# Fitting a nanobody to a Marivirga rhodanese-like protein

The surface this nanobody covers on its target, a rhodanese-like domain-containing protein from Marivirga, is built from loops, stretches of helix and a little strand. It mixes hydrophobic side chains with polar and charged ones.

Target sequence: MPNYKNLTIQEFDQGIKENPEAIILDVRTPSEFASGHLEHAVNAPNISEAISSLDPEKEYFVHCRVGGRSAVTAQYLSMKGFKNINNLNDSIDNTSLKLHKSSVKVA

Starting nanobody: QVQLVESGGGLVRTGGSLRLSCAASGSTFSSYMFKWYRQAPGLQREWIATILSPLLISYASSVEGRFTGSRENEETVYLYLNNLEPEDTAVYYCEVFVFSTRESYWGQGTQVTVSS

Predicted complex (target, then binder):
């Protein structure tokens, strides 16, 4: 049976802070990611194409905008034998962590 | 302590291609995540790509479709720059993030100059 955890934003943010090996998967679109994402997050809108290159023993924190897309991803990873999957069941907009943006400013 | 060496920059004509490389070295038993950035004159540093694994690579919208990242092994990544335009002229930087320490290391950058 798939086994992943659904986290509140407080649990999600705290889990990332406490685990130096945490891998953050942002399964939103590339557009959404570019407009602001968690520091050190990796955009993974199509996880099935990348899964063979991922270590199933690592701890993963998965989010989208509000938790729907990321729950699907978390279930998929759990079914593929990934042992430590955490889904954000909340809006990423509520994060207390720093957001990183891809932007260019004129000096 | 991790050290980075970027290379592969140079002068190319509009429409040309380059391959940048980034090699990390040092005593560590941790996994690495690599990122590419660039900084054009008078602008802030712009994120371009993140490389977690050979198959999990993400791109900024400004370069998607023209630039391709790759990861050859635990310590080495590339950035293939295709269809270059003068606006791609910048110093290109590699960052390595070391998961076990949560520290980032940066290279000194490699200059890419695209002439018309």
């Amino acid at each position: 049976m798939p086994n992943y955890k659904n986290l509140t934003i407080q649990e999600f943010d705290q889990g990332i802070k406490e685990n130096p090996e945490a891998i953050i998967l942002d399964v939103r679109t590339p557009s959404e990611f570019a407009s602001g994402h968690l520091e050190h997050a990796v955009n993974a809108p199509n996880i099935s194409e990348a899964i063979s290159s991922l270590d199933p023993e690592k701890e993963y924190f998965v989010h989208c905008r509000v938790g729907g897309r990321s729950a699907v991803t978390a279930q998929y990873l759990s079914m593929k034998g990934f042992k430590n999957i955490n889904n954000l069941n909340d809006s990423i907009d509520n994060t207390s962590l720093k957001l990183h943006k891809s932007s260019v400013k004129v000096a | 302590q991790v050290q980075l060496v970027e290379s592969g920059g140079g002068l190319v004509r509009t429409g040309g291609s380059l391959r940048l490389s980034c090699a990390a070295s040092g005593s560590t038993f941790s996994s690495y995540m690599f990122k590419w950035y660039r900084q054009a004159p008078g602008l802030q540093r712009e994120w371009i790509a993140t490389i977690l694994s050979p198959l999990l690579i993400s791109y900024a919208s400004s370069v998607e479709g023209r630039f391709t990242g790759s990861r050859e092994n635990e310590e080495t990544v590339y950035l293939y720059l295709n269809n270059l335009e003068p606006e791609d002229t910048a110093v290109y930087y590699c960052e390595v993030f070391v998961f076990s320490t949560r520290e980032s290391y940066w290279g000194q950058g490699t200059q890419v100059t695209v002439s018309s």

Residues are numbered sequentially along each chain, not by an antibody scheme. Every structure here is predicted, and every binding outcome is computed from those structures rather than measured. Each step applies substitutions to the baseline, the best design so far. The starting nanobody has no reliable placement on the target.

## The binding loops

What does S53A/F97L/F99H do to binding? It weakens predicted binding. The binder's CDR2 loses a hydroxyl, and CDR3 trades two phenylalanines for a smaller leucine and a more polar histidine. Neither design docks convincingly, so contacts cannot explain the loss.

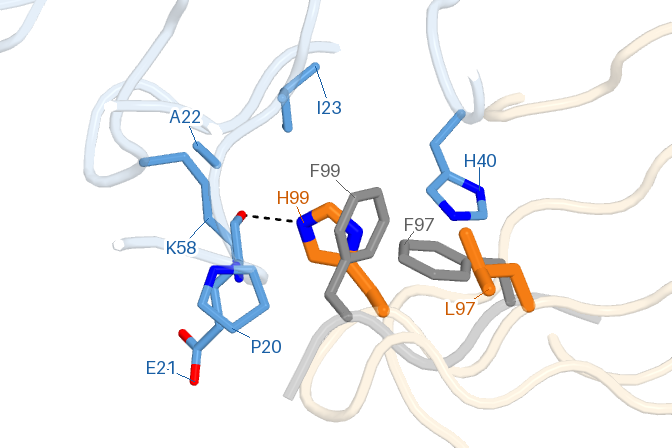
F99H and F97L are shown with target P20, E21, I23 and H40, with old side chains gray, new ones orange and target residues blue. Here and below, any dashes link polar atoms that lie close in one sampled model; the text follows the consensus of the predictions, so the two can differ.

Imagine a binder that differs from the baseline only by S31A/P54F/F99E. How would its affinity compare? Its predicted affinity is lower. CDR1 loses a hydroxyl, CDR2 swaps a rigid proline for an aromatic ring, and CDR3 gains a negative charge. No dependable pose emerges to show which matters.

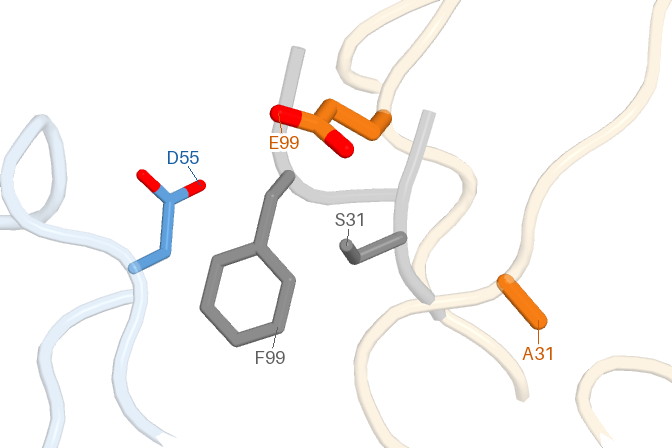
F99E and S31A appear with target D55, the old binder overlaid on the new pose.

Would M33Q/S58V/F99W/S100D disrupt binding? Yes, modelled binding suffers. CDR1 becomes more polar and CDR2 more hydrophobic, while CDR3 gains bulk and an acid. Where these groups would meet the target is uncertain.

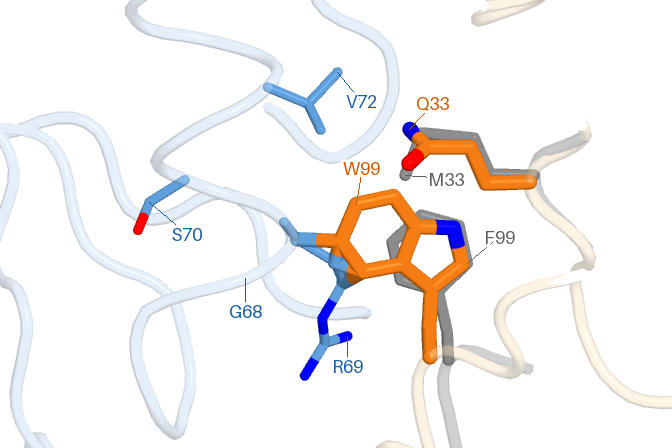
F99W and M33Q appear with target G68, R69, S70 and V72, the old binder overlaid on the new pose.

What would you expect from L55P/S58G/S100R? Expect weaker binding. Proline restricts the CDR2 backbone, glycine loosens it, and arginine adds a positive charge to CDR3. There are no trustworthy contacts to interpret.

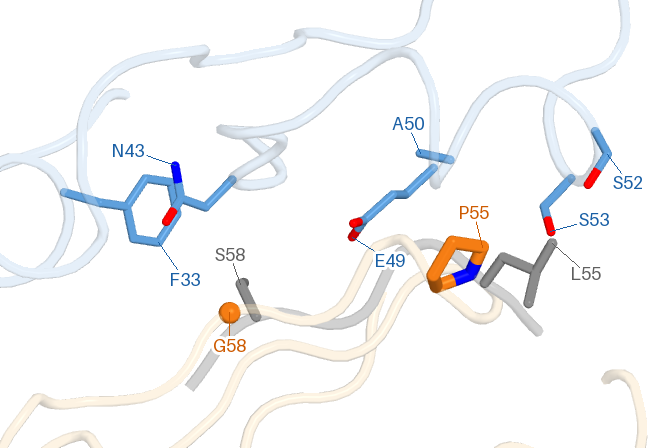
L55P and S58G are shown with target F33, N43, E49, A50 and S53.

Any binding penalty from S53L/S58L/E95K/F99Y? Yes, a predicted penalty. Two CDR2 serines become bulky and hydrophobic, while CDR3 takes a charge reversal and a ring hydroxyl. The binder still finds no clear site.

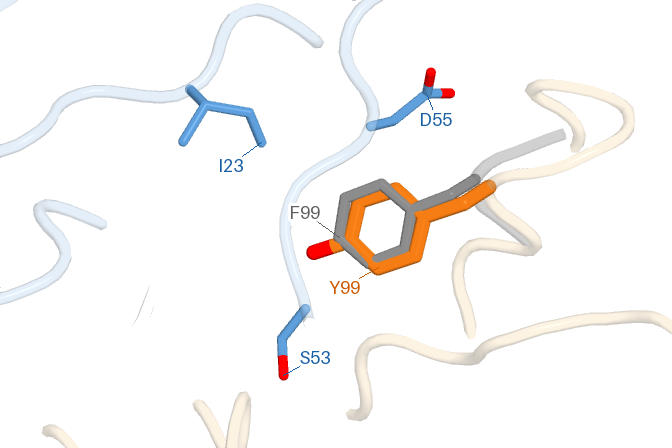
F99Y appears with target I23, S53 and D55, the old binder overlaid on the new pose.

Where does K35L/S58T/E95S stand relative to the baseline? Behind it in predicted binding. CDR1 and CDR3 each lose a charge and CDR2 gains a methyl group, but without a settled pose the cause stays open.

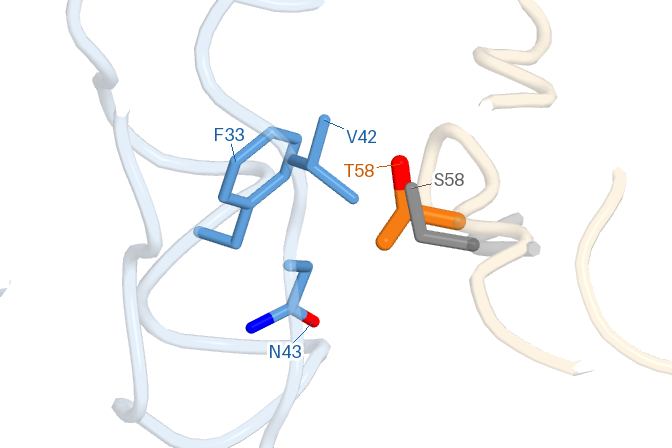
S58T is shown with target F33, V42 and N43.

What does L55I/F97L/S104A do to binding? It weakens computed binding. These modest substitutions move a side-chain branch in CDR2 and remove a ring and a hydroxyl from CDR3. The interface remains undefined.

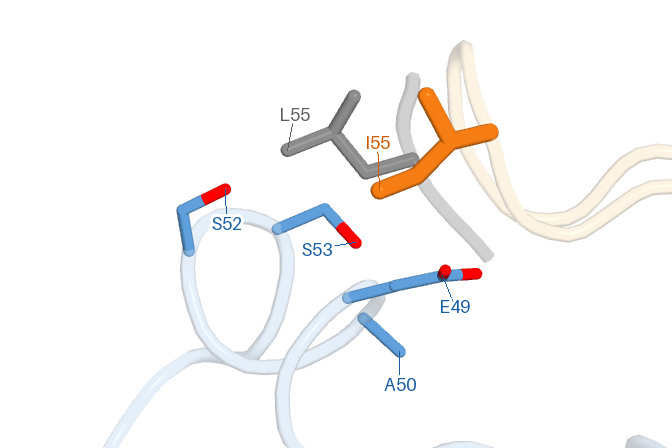
L55I is shown with target E49, A50, S52 and S53.

Imagine the baseline with K35S/P54Y/F97L. How would its affinity compare? Lower, by prediction, and again with no firm placement. Every variant carrying F97L has fallen behind, which may mean that this CDR3 ring is useful, though other substitutions always accompany its removal.

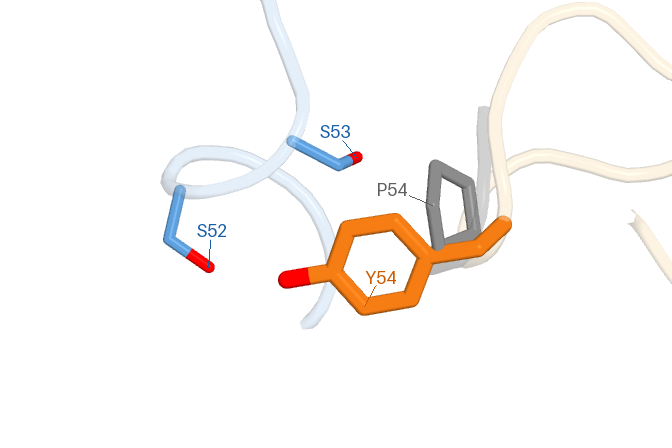
P54Y is shown with target S52 and S53.

Would S30N/P54V/R102N disrupt binding? Yes, predicted binding drops. CDR1 gains an amide, CDR2 loses its proline and CDR3 loses a positive charge. The model is too unsure of the pose to offer a reason.

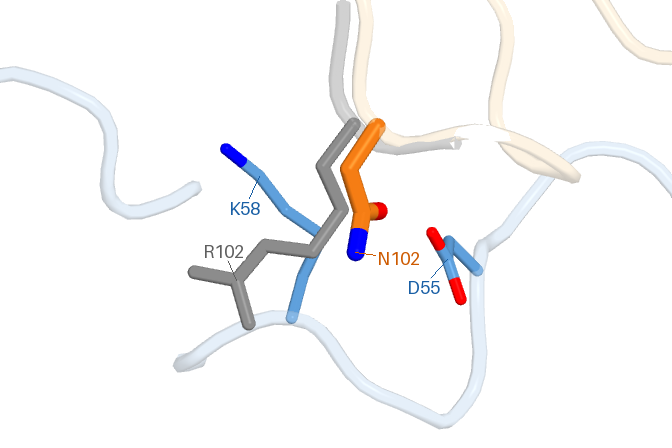
R102N appears with target D55 and K58, the old binder overlaid on the new pose.

What would you expect from S31R/S53T/L55V/F99W? Expect weaker binding. A long cation in CDR1, two β-branched residues in CDR2 and a larger ring in CDR3 together fail to settle the binder on the target.

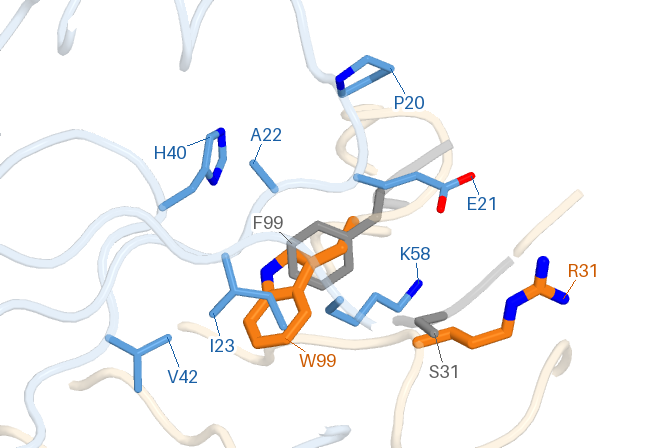
F99W and S31R are shown with target E21, I23, H40, V42 and K58.

Any binding penalty from S31Q/K35Q/R102T? Yes, the model predicts one. CDR1 gains two glutamines and the binder loses two positive charges, with no reliable contacts to explain the result. The starting nanobody remains the baseline.

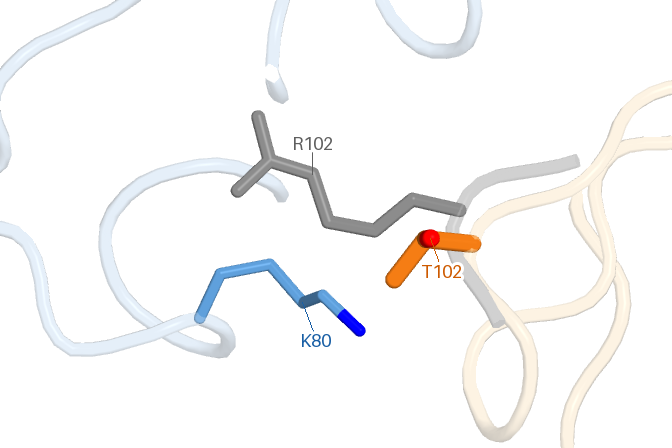
R102T appears with target K80, the old binder overlaid on the new pose.

## Around target I23 and V42

Where does S31T/L55R/F99Y stand relative to the baseline? Ahead of it in predicted binding, so all three substitutions carry forward. The binder now has a credible pose. In CDR1, T31 hydrogen-bonds to target K58. In CDR2, R55 hydrogen-bonds to the backbone of target E49 and rests against target S53, both helical residues. In CDR3, Y99 lies against target E21 and I23.

Arginine has the reach to donate a hydrogen bond to a backbone carbonyl, which leucine cannot do, and tyrosine offers a broad face for packing. No single substitution earns the credit, however, and F99Y also belongs to an earlier losing combination.

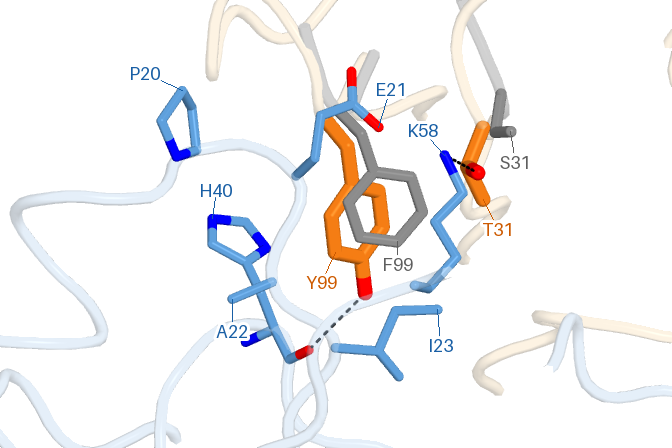
F99Y and S31T are shown with target P20, E21, I23, H40 and K58.

What does T31L/L52F/S100R do to binding? It greatly strengthens predicted binding and gives the new baseline. Binder F52, in CDR2, presses on target I23 and V42 as the leucine did, and its larger ring may cover this hydrophobic patch more fully.

Binder L31 gives up the hydrogen bond to target K58 and only grazes target I23. Binder R100 brushes target P20 and E21, where serine made a backbone hydrogen bond to E21. Elsewhere, binder L56 shifts from target L54 to V42, and binder S58 loses its hydrogen bond to the backbone of target N43. A large gain despite lost hydrogen bonds suggests better hydrophobic fit, though this step cannot separate the substitutions.

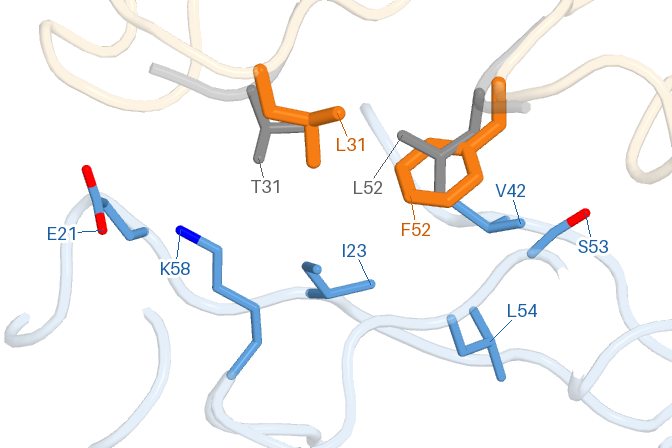
L52F and T31L are shown with target I23, V42, L54 and K58.

## CDR2 and its neighbours

Imagine a binder that differs from the baseline only by F52T/L56R/S58T. How would its affinity compare? Its predicted affinity is far lower, and the baseline stays. Before the change, binder F52 covers target I23 and V42, binder L56 nestles among target V42, A44, A50 and S53, and binder S58 touches target F33. Afterwards no dependable pose remains. Shrinking the ring while pushing a charge into a mostly nonpolar site plausibly undoes the CDR2 packing.

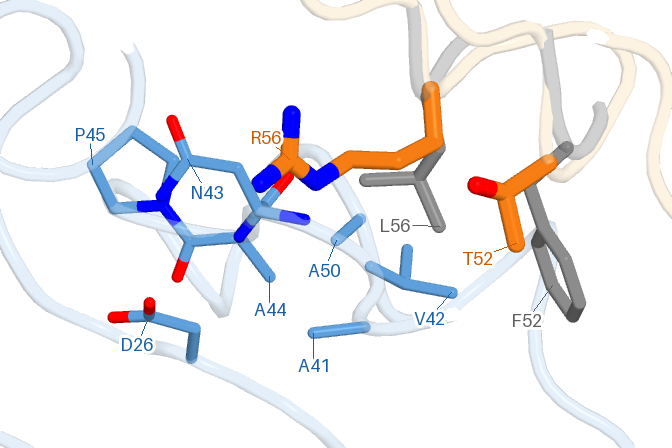
L56R and F52T, overlaid on the earlier design's pose, appear with target V42, N43, A44 and A50.

Would F29S/M33L/P54T/S58G disrupt binding? No, it enhances modelled binding, and all four substitutions are kept. In CDR1, L33 sits against target H40 as methionine did. Binder positions 29 and 54 make no lasting target contact before or after. Binder G58 only skims target F33 and N43, where serine packed against F33.

The clearest new contacts are in the framework: binder Q44 meets target S103 and K105, and binder R45 forms a backbone-to-backbone hydrogen bond with target V104. The altered loops may let the nanobody sit differently, but contacts at the substituted positions do not explain the gain.

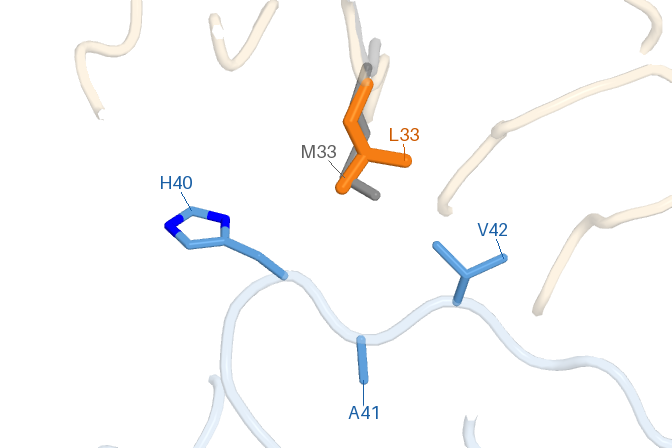
M33L is shown with target H40, A41 and V42.

What would you expect from L33T/F52L/L56Q? Expect much weaker binding, so the baseline is unchanged. In that baseline, binder L33 touches target H40, binder F52 covers target I23, V42 and L54, and binder L56 meets target V42, A44, A50 and L54. The variant loses any reliable placement. All three side chains become smaller or more polar, which probably leaves too little nonpolar surface to hold the site.

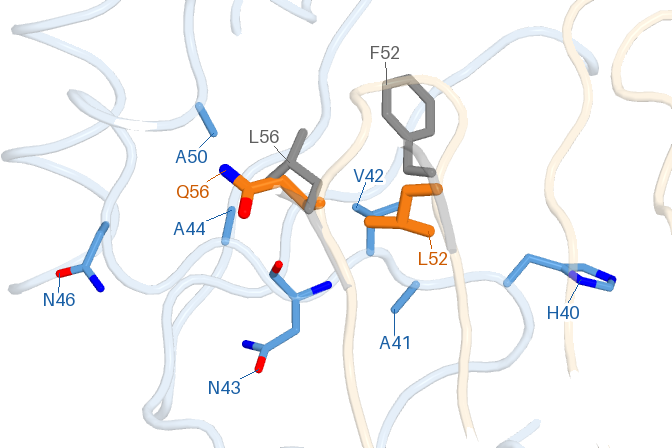
L56Q and F52L, overlaid on the earlier design's pose, appear with target H40, V42, A44 and A50.

Any binding penalty from F52L/R55P/R100S? Yes, a large predicted one, and none of these substitutions is kept. The binder still docks, but its L52 reaches only target V42, losing I23 and L54. Binder P55 lies against target A50 and S53 but cannot donate arginine's hydrogen bond to the target E49 backbone. Binder S100 scarcely reaches target E21, where R100 both packed and formed a salt bridge. Framework Q44 also leaves target K105. Any of these losses could contribute.

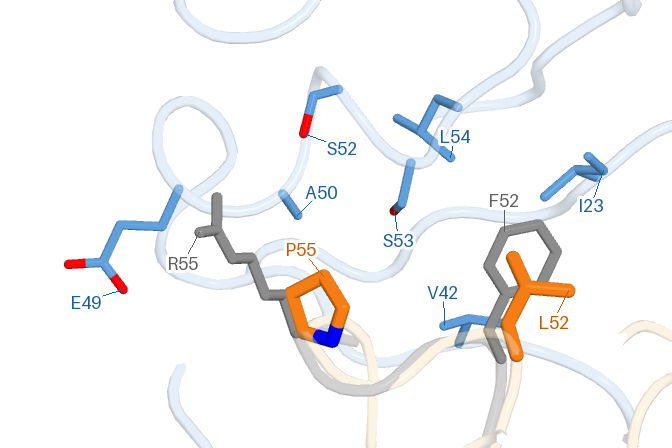
F52L and R55P are shown with target I23, V42, E49, A50, S53 and L54.

## The interface as a whole

The best design comes from the F29S/M33L/P54T/S58G step and differs from the start by F29S/S31L/M33L/L52F/P54T/L55R/S58G/F99Y/S100R. It is predicted to bind far better than the start, through a well-defined interface.

Its sequence: QVQLVESGGGLVRTGGSLRLSCAASGSTSSLYLFKWYRQAPGLQREWIATIFSTRLIGYASSVEGRFTGSRENEETVYLYLNNLEPEDTAVYYCEVFVYRTRESYWGQGTQVTVSS

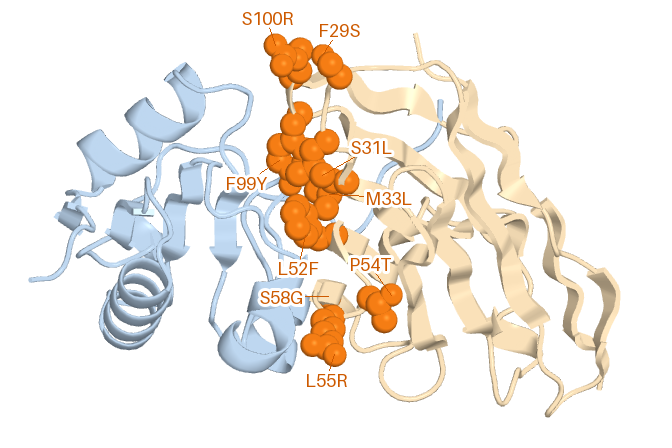
The whole complex shows the target in pale blue and the binder in pale orange, with side chains that differ from the start as orange spheres.

The predictions favor a hydrophobic centre in CDR2, with an aromatic F52 over target I23, V42 and L54, and an aliphatic L56 against target V42, A44, A50 and L54. Binder L31 and Y99 add cover over target I23, while binder L33, K35 and F97 gather around target H40, the lysine supplying a hydrogen bond.

Around that centre they favor long, positively charged hydrogen-bond donors: binder R55 for the backbone of target E49, R100 for the charge of target E21, and R102 for the backbone of target P20. The framework contributes too, with binder Y37, Q39, Q44, R45 and W47 lying along the target loop from H100 to V106.

They disfavor combinations that shrink binder F52, whether alongside a polar or charged residue at 56 or the loss of the arginines at 55 and 100. Because every step changes several residues, these preferences are best supported as a set.